# Side-chain swaps in an antibody Fv directed at DNA topoisomerase III

The target was a sequence, possibly a single domain, from a Bacillota DNA topoisomerase III of the bacterial and conjugative-plasmid type. The site lay mostly on loops, one bearing cysteines and another rich in glycine, together with nearby strands and helices.

Target sequence: MFQTERVVIGKCPRCGESVYEGKKNYYCGNRACQFVMWKNDRFFEERGKAFTPKIAAALLKDGKAKVKGLRSMKTGKTYDGTVLLADTGGKYVNYRVEQRGKN

Starting Fv: VH: EVQLVESGGGLVQPGGSLRLSCAASGFTSSIKRMHWVRQAPGKGLEWVASIFLNTGRSSYADSVKGRFTISADTSKNTAYLQMNSLRAEDTAVYYCARLGYDYGGTILGFAYWGQGTLVTVSS VL: DIQMTQSPSSLSASVGDRVTITCRASQSIRNELAWYQQKPGKAPKLLIYSASTLQSGVPSRFSGSRSGTDFTLTISSLQPEDFATYYCQQFDTLPLTFGQGTKVEIK

A model of the two together, with the target as the first chain:
């Protein structure tokens, strides 16, 4: 047989259906939804950080993920920060690092 | 006919609260996301908050985080903005807005806007 | 946050003039940019989306273009109904941000 169980990593923030881990991405199983997070997204690559399923699952669950070892694009030094899911609901899913101010 | 209608604006003292409503009608597909955008008198546009109606997932501008809460009642196609601890700088016309989508699902930007409701925060 | 810097803040022009408004993003936003027209007392009206695609019902004298992080709205032959304030806005990431606006006034 050819059927492979898809690995569920969380729920889609747009439609609530399952998000699966693919070879190159994390994608919503609802084809009408079009939510996708690419493993090679520039945000993580530019900051020297692998976009792992653990990070993706946290973003799906909480809208944010605590991430260690991000590379500063300004200084090149590493730091720890909170990555926020910056989903406009559109063609691309993006990310930002939470500004210092607490909360 | 597609309509977004805001209500609930008015005059309030600093520290006070107001609840805005945005009722949607005439859309042929389910509304997926609603936004609030405000404009202070004589100033530019500022995005305030958004909510995905199916999941309740919400996002806020830093200027209102912790003071404003966006919510929705999908059975009424209505979004709400609960505004607490109001400040003079919150004085603005508040618009609700919805993204447009083309035939292929591409986001058109804010294709739908309400008429706006004025909130004045003054002693 | 992505800053959207519009230029100029205002301009005076005559009917028939070619008008150009620019908007610079503080980082890449791909083609995720919209242009709006707003007249006094009215909600904004969407003109251009995806940097260069004309919204349905918008006259063909309006056009948009992108060069890297610089975006341009052009009105090829200004008409009396085009005197308004114009805003750019990015849809690439949250928070959604607008340019500060460009007021187009009659000369």
């Amino acid at each position: 047989m050819f059927q492979t169980e898809r690995v569920v990593i969380g729920k889609c923030p747009r439609c609530g259906e399952s998000v699966y881990e693919g070879k190159k991405n994390y994608y919503c199983g609802n084809r009408a939804c079009q939510f996708v997070m690419w493993k090679n997204d520039r945000f993580f690559e530019e900051r020297g950080k692998a976009f792992t399923p653990k990070i993706a699952a946290a973003l799906l669950k909480d809208g944010k993920a605590k991430v260690k070892g991000l590379r500063s694009m300004k200084t090149g030094k590493t730091y720890d920060g909170t990555v926020l899911l910056a989903d406009t609901g559109g063609k691309y899913v993006n990310y930002r690092v939470e500004q210092r101010g607490k909360n | 006919e597609v309509q977004l209608v805001e209500s609930g604006g008015g005059l309030v003292q600093p520290g006070g609260s107001l609840r805005l409503s945005c009722a949607a009608s005439g859309f042929t597909s389910s509304i997926k996301r609603m936004h609030w955008v405000r404009q202070a008198p004589g100033k530019g546009l500022e995005w305030v908050a958004s909510i995905f109606l199916n999941t309740g997932r919400s996002s806020y501008a830093d200027s209102v985080k912790g003071r404003f809460t966006i919510s929705a009642d999908t059975s009424k196609n209505t979004a709400y903005l609960q505004m607490n601890s109001l400040r003079a700088e919150d004085t603005a016309v508040y618009y609700c807005a919805r993204l447009g989508y083309d035939y292929g699902g591409t986001i058109l930007g804010f294709a739908y806007w309400g008429q706006g409701t004025l909130v004045t925060v003054s002693s | 946050d992505i800053q959207m810097t519009q230029s100029p803040s205002s301009l005076s022009a005559s009917v028939g003039d070619r008008v150009t408004i620019t908007c610079r993003a503080s980082q890449s936003i791909r083609n995720e940019l919209a242009w709006y027209q707003q007249k006094p007392g009215k909600a904004p009206k969407l003109l251009i989306y995806s940097a260069s695609t004309l919204q349905s019902g918008v006259p063909s004298r309006f056009s948009g273009s992108r060069s890297g992080t610089d975006f341009t709205l052009t009105i090829s032959s200004l008409q009396p109904e085009d005197f308004a304030t114009y805003y750019c806005q990015q849809f690439d990431t949250l928070p959604l941000t607008f340019g500060q606006g460009t007021k187009v006034e009659i000369k």

All structures and binding outcomes here were predicted by a model, and none was measured. Residues are numbered sequentially along each chain, without an antibody numbering scheme. Each design was compared with the working design, the best up to that point.

## Leucine in place of light-chain Thr93

Thr93, in CDR-L3, had no assignable contacts because the model could not place the starting Fv reliably. With leucine, the binder might well bind more avidly, by prediction, and this became the working design. Leu93 rested against target Ala86, Asn94 and Arg96, probably offering a better nonpolar surface to the alanine and the carbon portions of its neighbours.

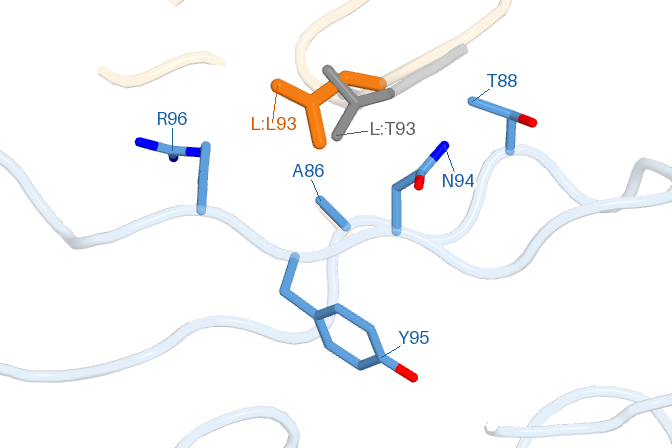
Leucine in place of light-chain Thr93 near target Ala86, Asn94 and Arg96, with the old side chain gray, the new one orange and target residues blue. Here and below, any dashes link polar atoms that lie close in one sampled model; the description keeps to bonds found in a majority of the models.

## Asparagine in place of light-chain Asp92

Asp92 made two hydrogen bonds to target Asn94, one involving backbone. From what the model said, the swap likely had little effect on binding, and it was not kept. Asn92 retained only the backbone bond, but light-chain Glu32 gained a bond to Asn94. This and other shifting contacts may have balanced the loss.

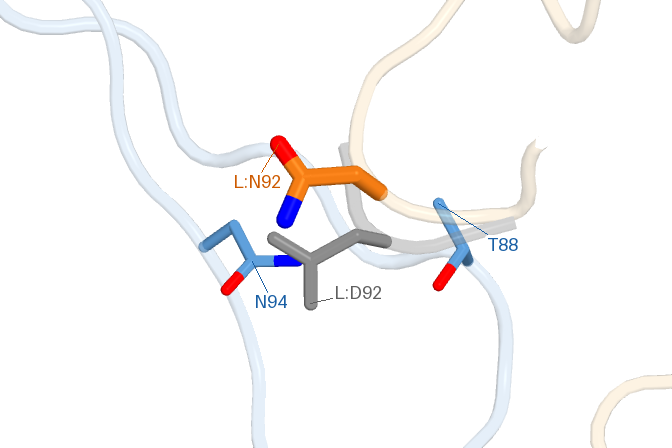
Asparagine in place of light-chain Asp92, with target Thr88 and Asn94.

## Proline in place of light-chain Arg30

Arg30, in CDR-L1, lay against target Tyr92. On the matter of proline, predicted binding suffered greatly, and arginine stayed. No reliable binding orientation emerged. Proline lacks arginine's reach and may also have constrained the loop.

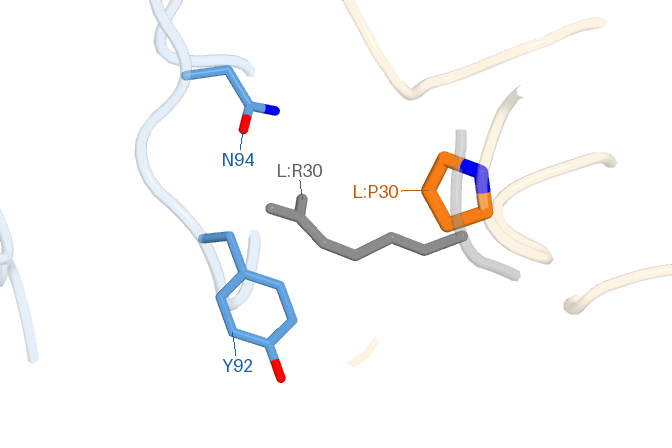
Proline in place of light-chain Arg30, with target Tyr92 and Asn94.

## Isoleucine in place of light-chain Arg30

The next swap removed the same contact with target Tyr92. Isoleucine was expected to weaken the complex severely and was discarded. The Fv again lacked a dependable placement, suggesting that a branched hydrocarbon could not stand in for a long, charged side chain.

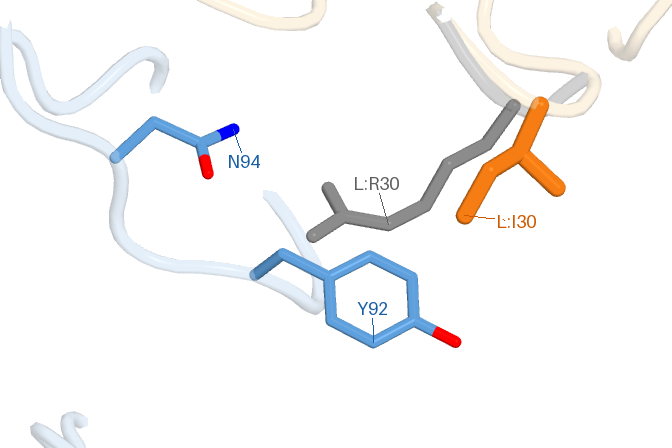
Isoleucine in place of light-chain Arg30, overlaid on the earlier design's pose beside target Tyr92 and Asn94.

## Lysine in place of light-chain Leu93

Leu93 touched target Ala86, Asn94 and Arg96. With lysine, the modelled binder might well bind far less avidly, so leucine remained. The model found no convincing arrangement. Like threonine, lysine probably made a poorer nonpolar partner, and its charge may have repelled Arg96.

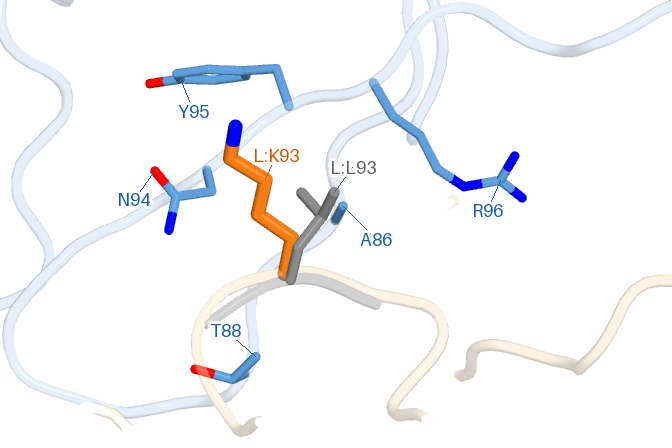
Lysine in place of light-chain Leu93, overlaid on the earlier design's pose beside target Ala86, Asn94 and Arg96.

## Glutamine in place of heavy-chain Arg33

Arg33, in CDR-H1, hydrogen-bonded to the backbone of target Asp87 and Thr88. From what the model said, glutamine likely enhanced binding greatly, and it joined Leu93 in the working design.

Gln33 kept only the Thr88 bond. Heavy-chain Phe52 and Asn54 now reached target Gly89 and Cys15, respectively, and light-chain Glu32 met target Tyr92, while several light-chain contacts with target Arg96 disappeared. A shorter, neutral hydrogen-bond donor may have let the Fv seat itself better.

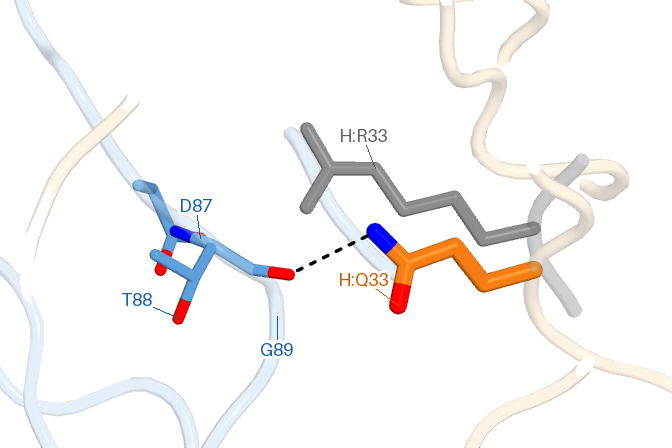
Glutamine in place of heavy-chain Arg33, with target Asp87, Thr88 and Gly89.

## Tryptophan in place of light-chain Glu32

Glu32, in CDR-L1, leaned on target Tyr92. With this swap, computed binding suffered badly, and glutamate was retained. The complex had no trustworthy geometry. The indole may have been too bulky, or the negative charge may have been useful near target Lys91.

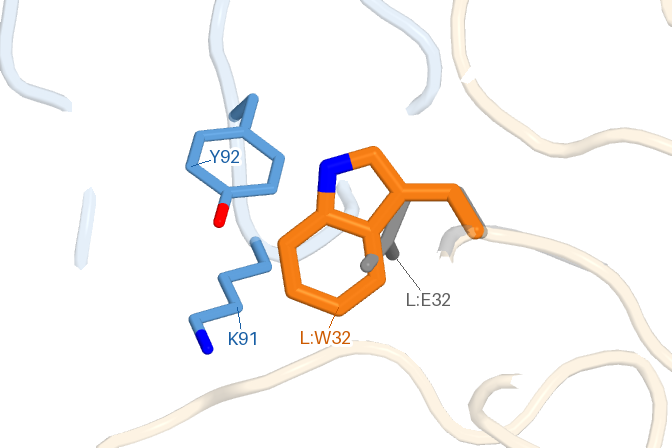
Tryptophan in place of light-chain Glu32, overlaid on the earlier design's pose beside target Lys91 and Tyr92.

## Valine in place of light-chain Arg30

By now Arg30 both touched target Tyr92 and hydrogen-bonded to target Asn94. Valine was expected to weaken the complex and was set aside. It made no persistent target contact, presumably being too short, although light-chain Leu94 regained a backbone hydrogen bond to target Arg96.

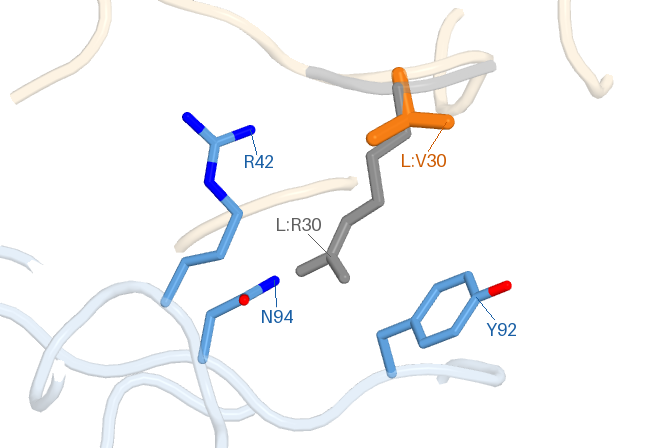
Valine in place of light-chain Arg30, with target Arg42, Tyr92 and Asn94.

## Alanine in place of heavy-chain Thr55

Thr55, in CDR-H2, hydrogen-bonded to the backbone of target Pro13 and nestled against Pro13 and Cys15. With alanine, the binder might well bind much less avidly in the model, so threonine stayed. No secure placement remained. The swap removed both a hydroxyl and a methyl group, which together probably anchored this target loop.

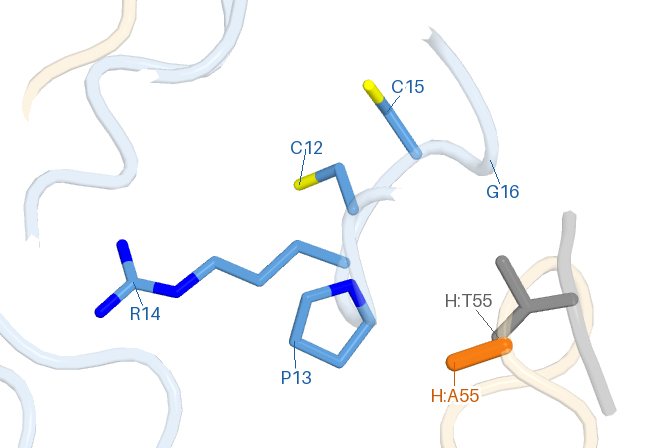
Alanine in place of heavy-chain Thr55, with target Pro13, Arg14 and Cys15.

## Tyrosine in place of light-chain Arg30

This swap again replaced the arginine spanning target Tyr92 and Asn94. From what the model said, tyrosine likely diminished binding sharply, and it was dropped. Tyr30 hydrogen-bonded to target Arg42 instead, apparently a poor exchange for the original contacts.

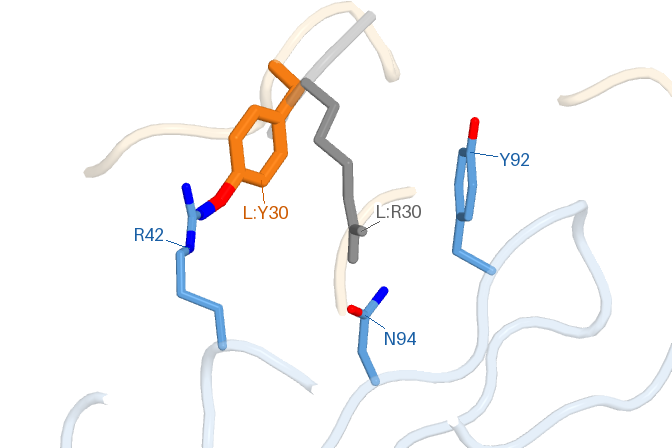
Tyrosine in place of light-chain Arg30, with target Arg42, Tyr92 and Asn94.

## Serine in place of heavy-chain Arg57

Arg57, in CDR-H2, rested on target Pro13 and hydrogen-bonded to the backbone of target Leu60. On the matter of serine, predicted binding suffered, and the working design stood. Ser57 still touched Pro13 but lost the Leu60 bond, probably for want of length.

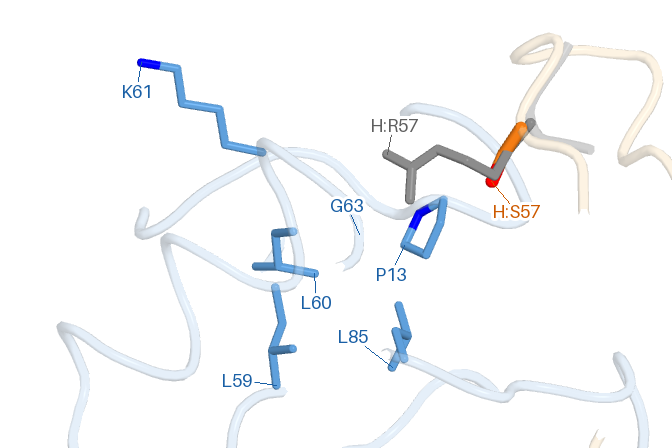
Serine in place of heavy-chain Arg57, with target Pro13 and Leu60.

## Leucine in place of heavy-chain Gln33

Gln33 bonded to the backbone of target Thr88. Leucine was expected to weaken the complex greatly and was not adopted. Leu33 only grazed Thr88 and Gly89, and contacts elsewhere with target Cys15, Tyr92 and Asn94 were lost. Taken with the arginine result, this suggested a need for both moderate size and a hydrogen-bonding tip.

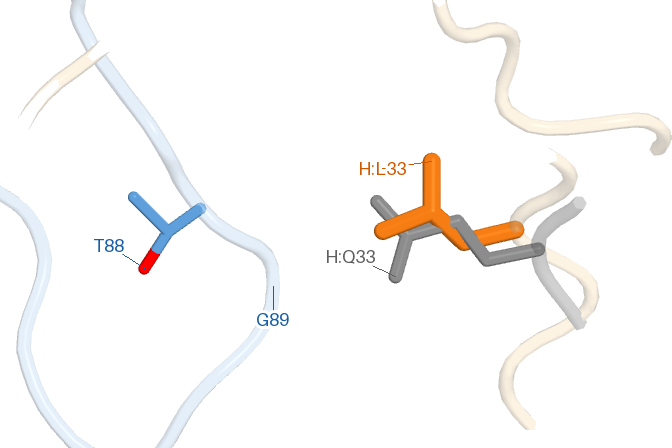
Leucine in place of heavy-chain Gln33, with target Thr88 and Gly89.

## Tryptophan in place of light-chain Arg30

Arg30's contacts with target Tyr92 and Asn94 were again at stake. With tryptophan, the predicted binder might well bind far less avidly, so arginine remained. Trp30 held no lasting target contact, and light-chain Glu32 also left Tyr92. A rigid ring apparently could not follow arginine's flexible path, though the contacts did not fully explain why valine had cost less.

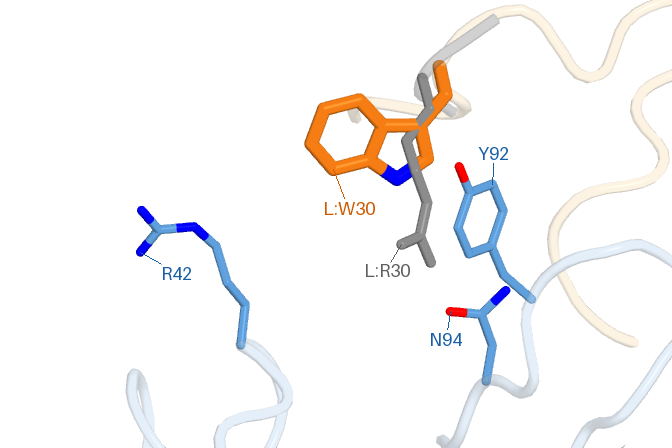
Tryptophan in place of light-chain Arg30, with target Arg42, Tyr92 and Asn94.

## Phenylalanine in place of heavy-chain Leu108

Leu108, in CDR-H3, had no consistent contact with the target. From what the model said, phenylalanine likely enhanced binding, and it entered the working design. Phe108 lay against target Gly90 and Lys91. Its longer, flat side chain probably suited the exposed glycine backbone and the lysine's hydrocarbon stem.

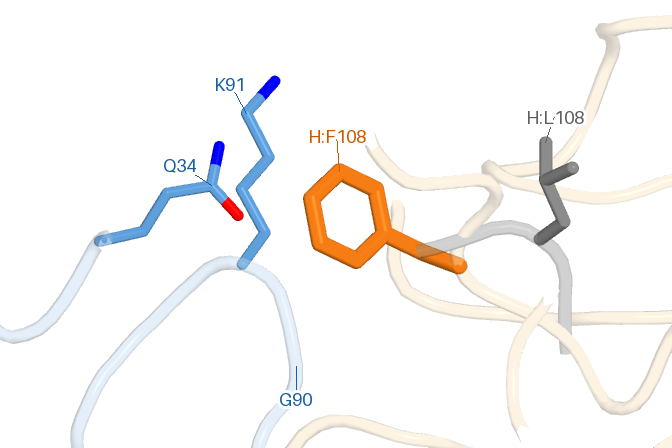
Phenylalanine in place of heavy-chain Leu108, with target Gln34, Gly90 and Lys91.

## Tyrosine in place of heavy-chain Phe52

Phe52, in CDR-H2, touched target Arg14 and Gly89. With the added hydroxyl, modelled binding suffered heavily, and phenylalanine stayed. Yet Tyr52 kept both contacts, reached target Pro13, and hydrogen-bonded to target Asp87 and the Gly89 backbone. The contacts did not explain the loss, although burying a polar group may have cost more than its bonds repaid.

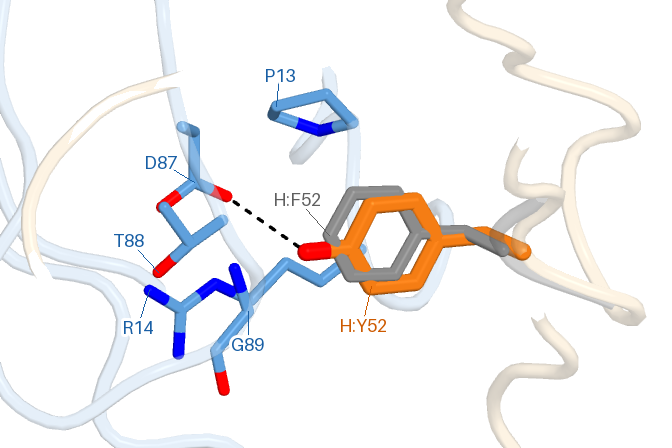
Tyrosine in place of heavy-chain Phe52, with target Pro13, Arg14, Asp87 and Gly89.

## Histidine in place of heavy-chain Phe52

The same phenyl ring, against target Arg14 and Gly89, was exchanged for an imidazole. Histidine was expected to weaken the complex greatly and was rejected. His52 touched target Pro13, Arg14 and Asp87 and hydrogen-bonded to Asp87, but left Gly89. Heavy-chain Gln33 and Thr55 lost their bonds to the target backbone. Both polar rings thus engaged Asp87 and fared poorly, suggesting a preference for a nonpolar ring.

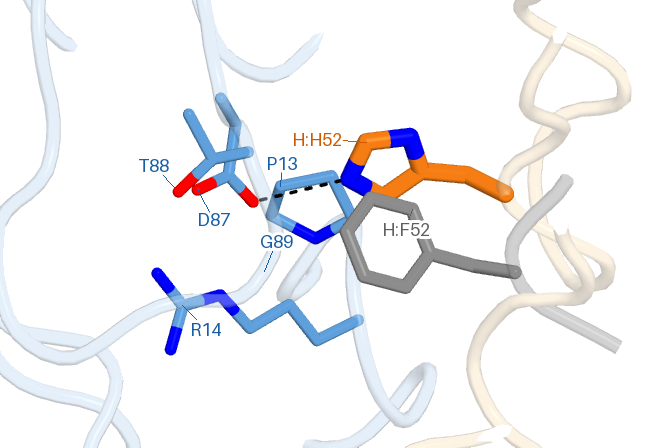
Histidine in place of heavy-chain Phe52, with target Pro13, Arg14, Asp87 and Gly89.

## What the target wanted from a binder

The best design carried light-chain Leu93 and heavy-chain Gln33 and Phe108. It had a confidently modelled interface and was predicted to bind far better than the start.

Final Fv: VH: EVQLVESGGGLVQPGGSLRLSCAASGFTSSIKQMHWVRQAPGKGLEWVASIFLNTGRSSYADSVKGRFTISADTSKNTAYLQMNSLRAEDTAVYYCARLGYDYGGTIFGFAYWGQGTLVTVSS VL: DIQMTQSPSSLSASVGDRVTITCRASQSIRNELAWYQQKPGKAPKLLIYSASTLQSGVPSRFSGSRSGTDFTLTISSLQPEDFATYYCQQFDLLPLTFGQGTKVEIK

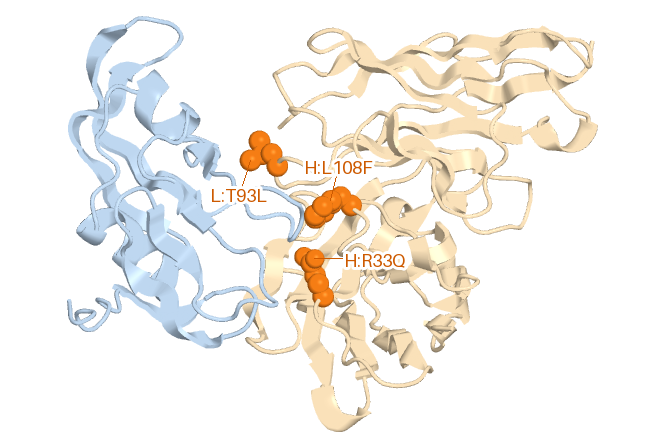
The whole final complex, with the target pale blue, the binder pale orange and side chains differing from the start as orange spheres.

The predictions favored a grip on the target stretch from Ala86 to Asn94. This called for a nonpolar leucine at light-chain 93, a neutral amide at heavy-chain 33 to bond with target Thr88, and an aromatic ring at heavy-chain 108 over target Gly90 and Lys91. Light-chain Arg30 and Glu32 were preferred beside target Tyr92, while light-chain 92 accepted aspartate or asparagine. Light-chain Phe91, Leu94 and Leu96 also gathered around target Thr88 but were never varied.

At the target's Pro13 to Cys15 loop, the predictions favored a nonpolar ring at heavy-chain 52, threonine at 55, and an arginine at 57 long enough to reach target Leu60.

They disfavored lysine at light-chain 93, tryptophan at light-chain 32, and proline, branched or aromatic replacements at light-chain 30. On the heavy chain, they disfavored arginine or leucine at 33, shortened side chains at 55 and 57, and polar rings at 52, even when those rings added hydrogen bonds.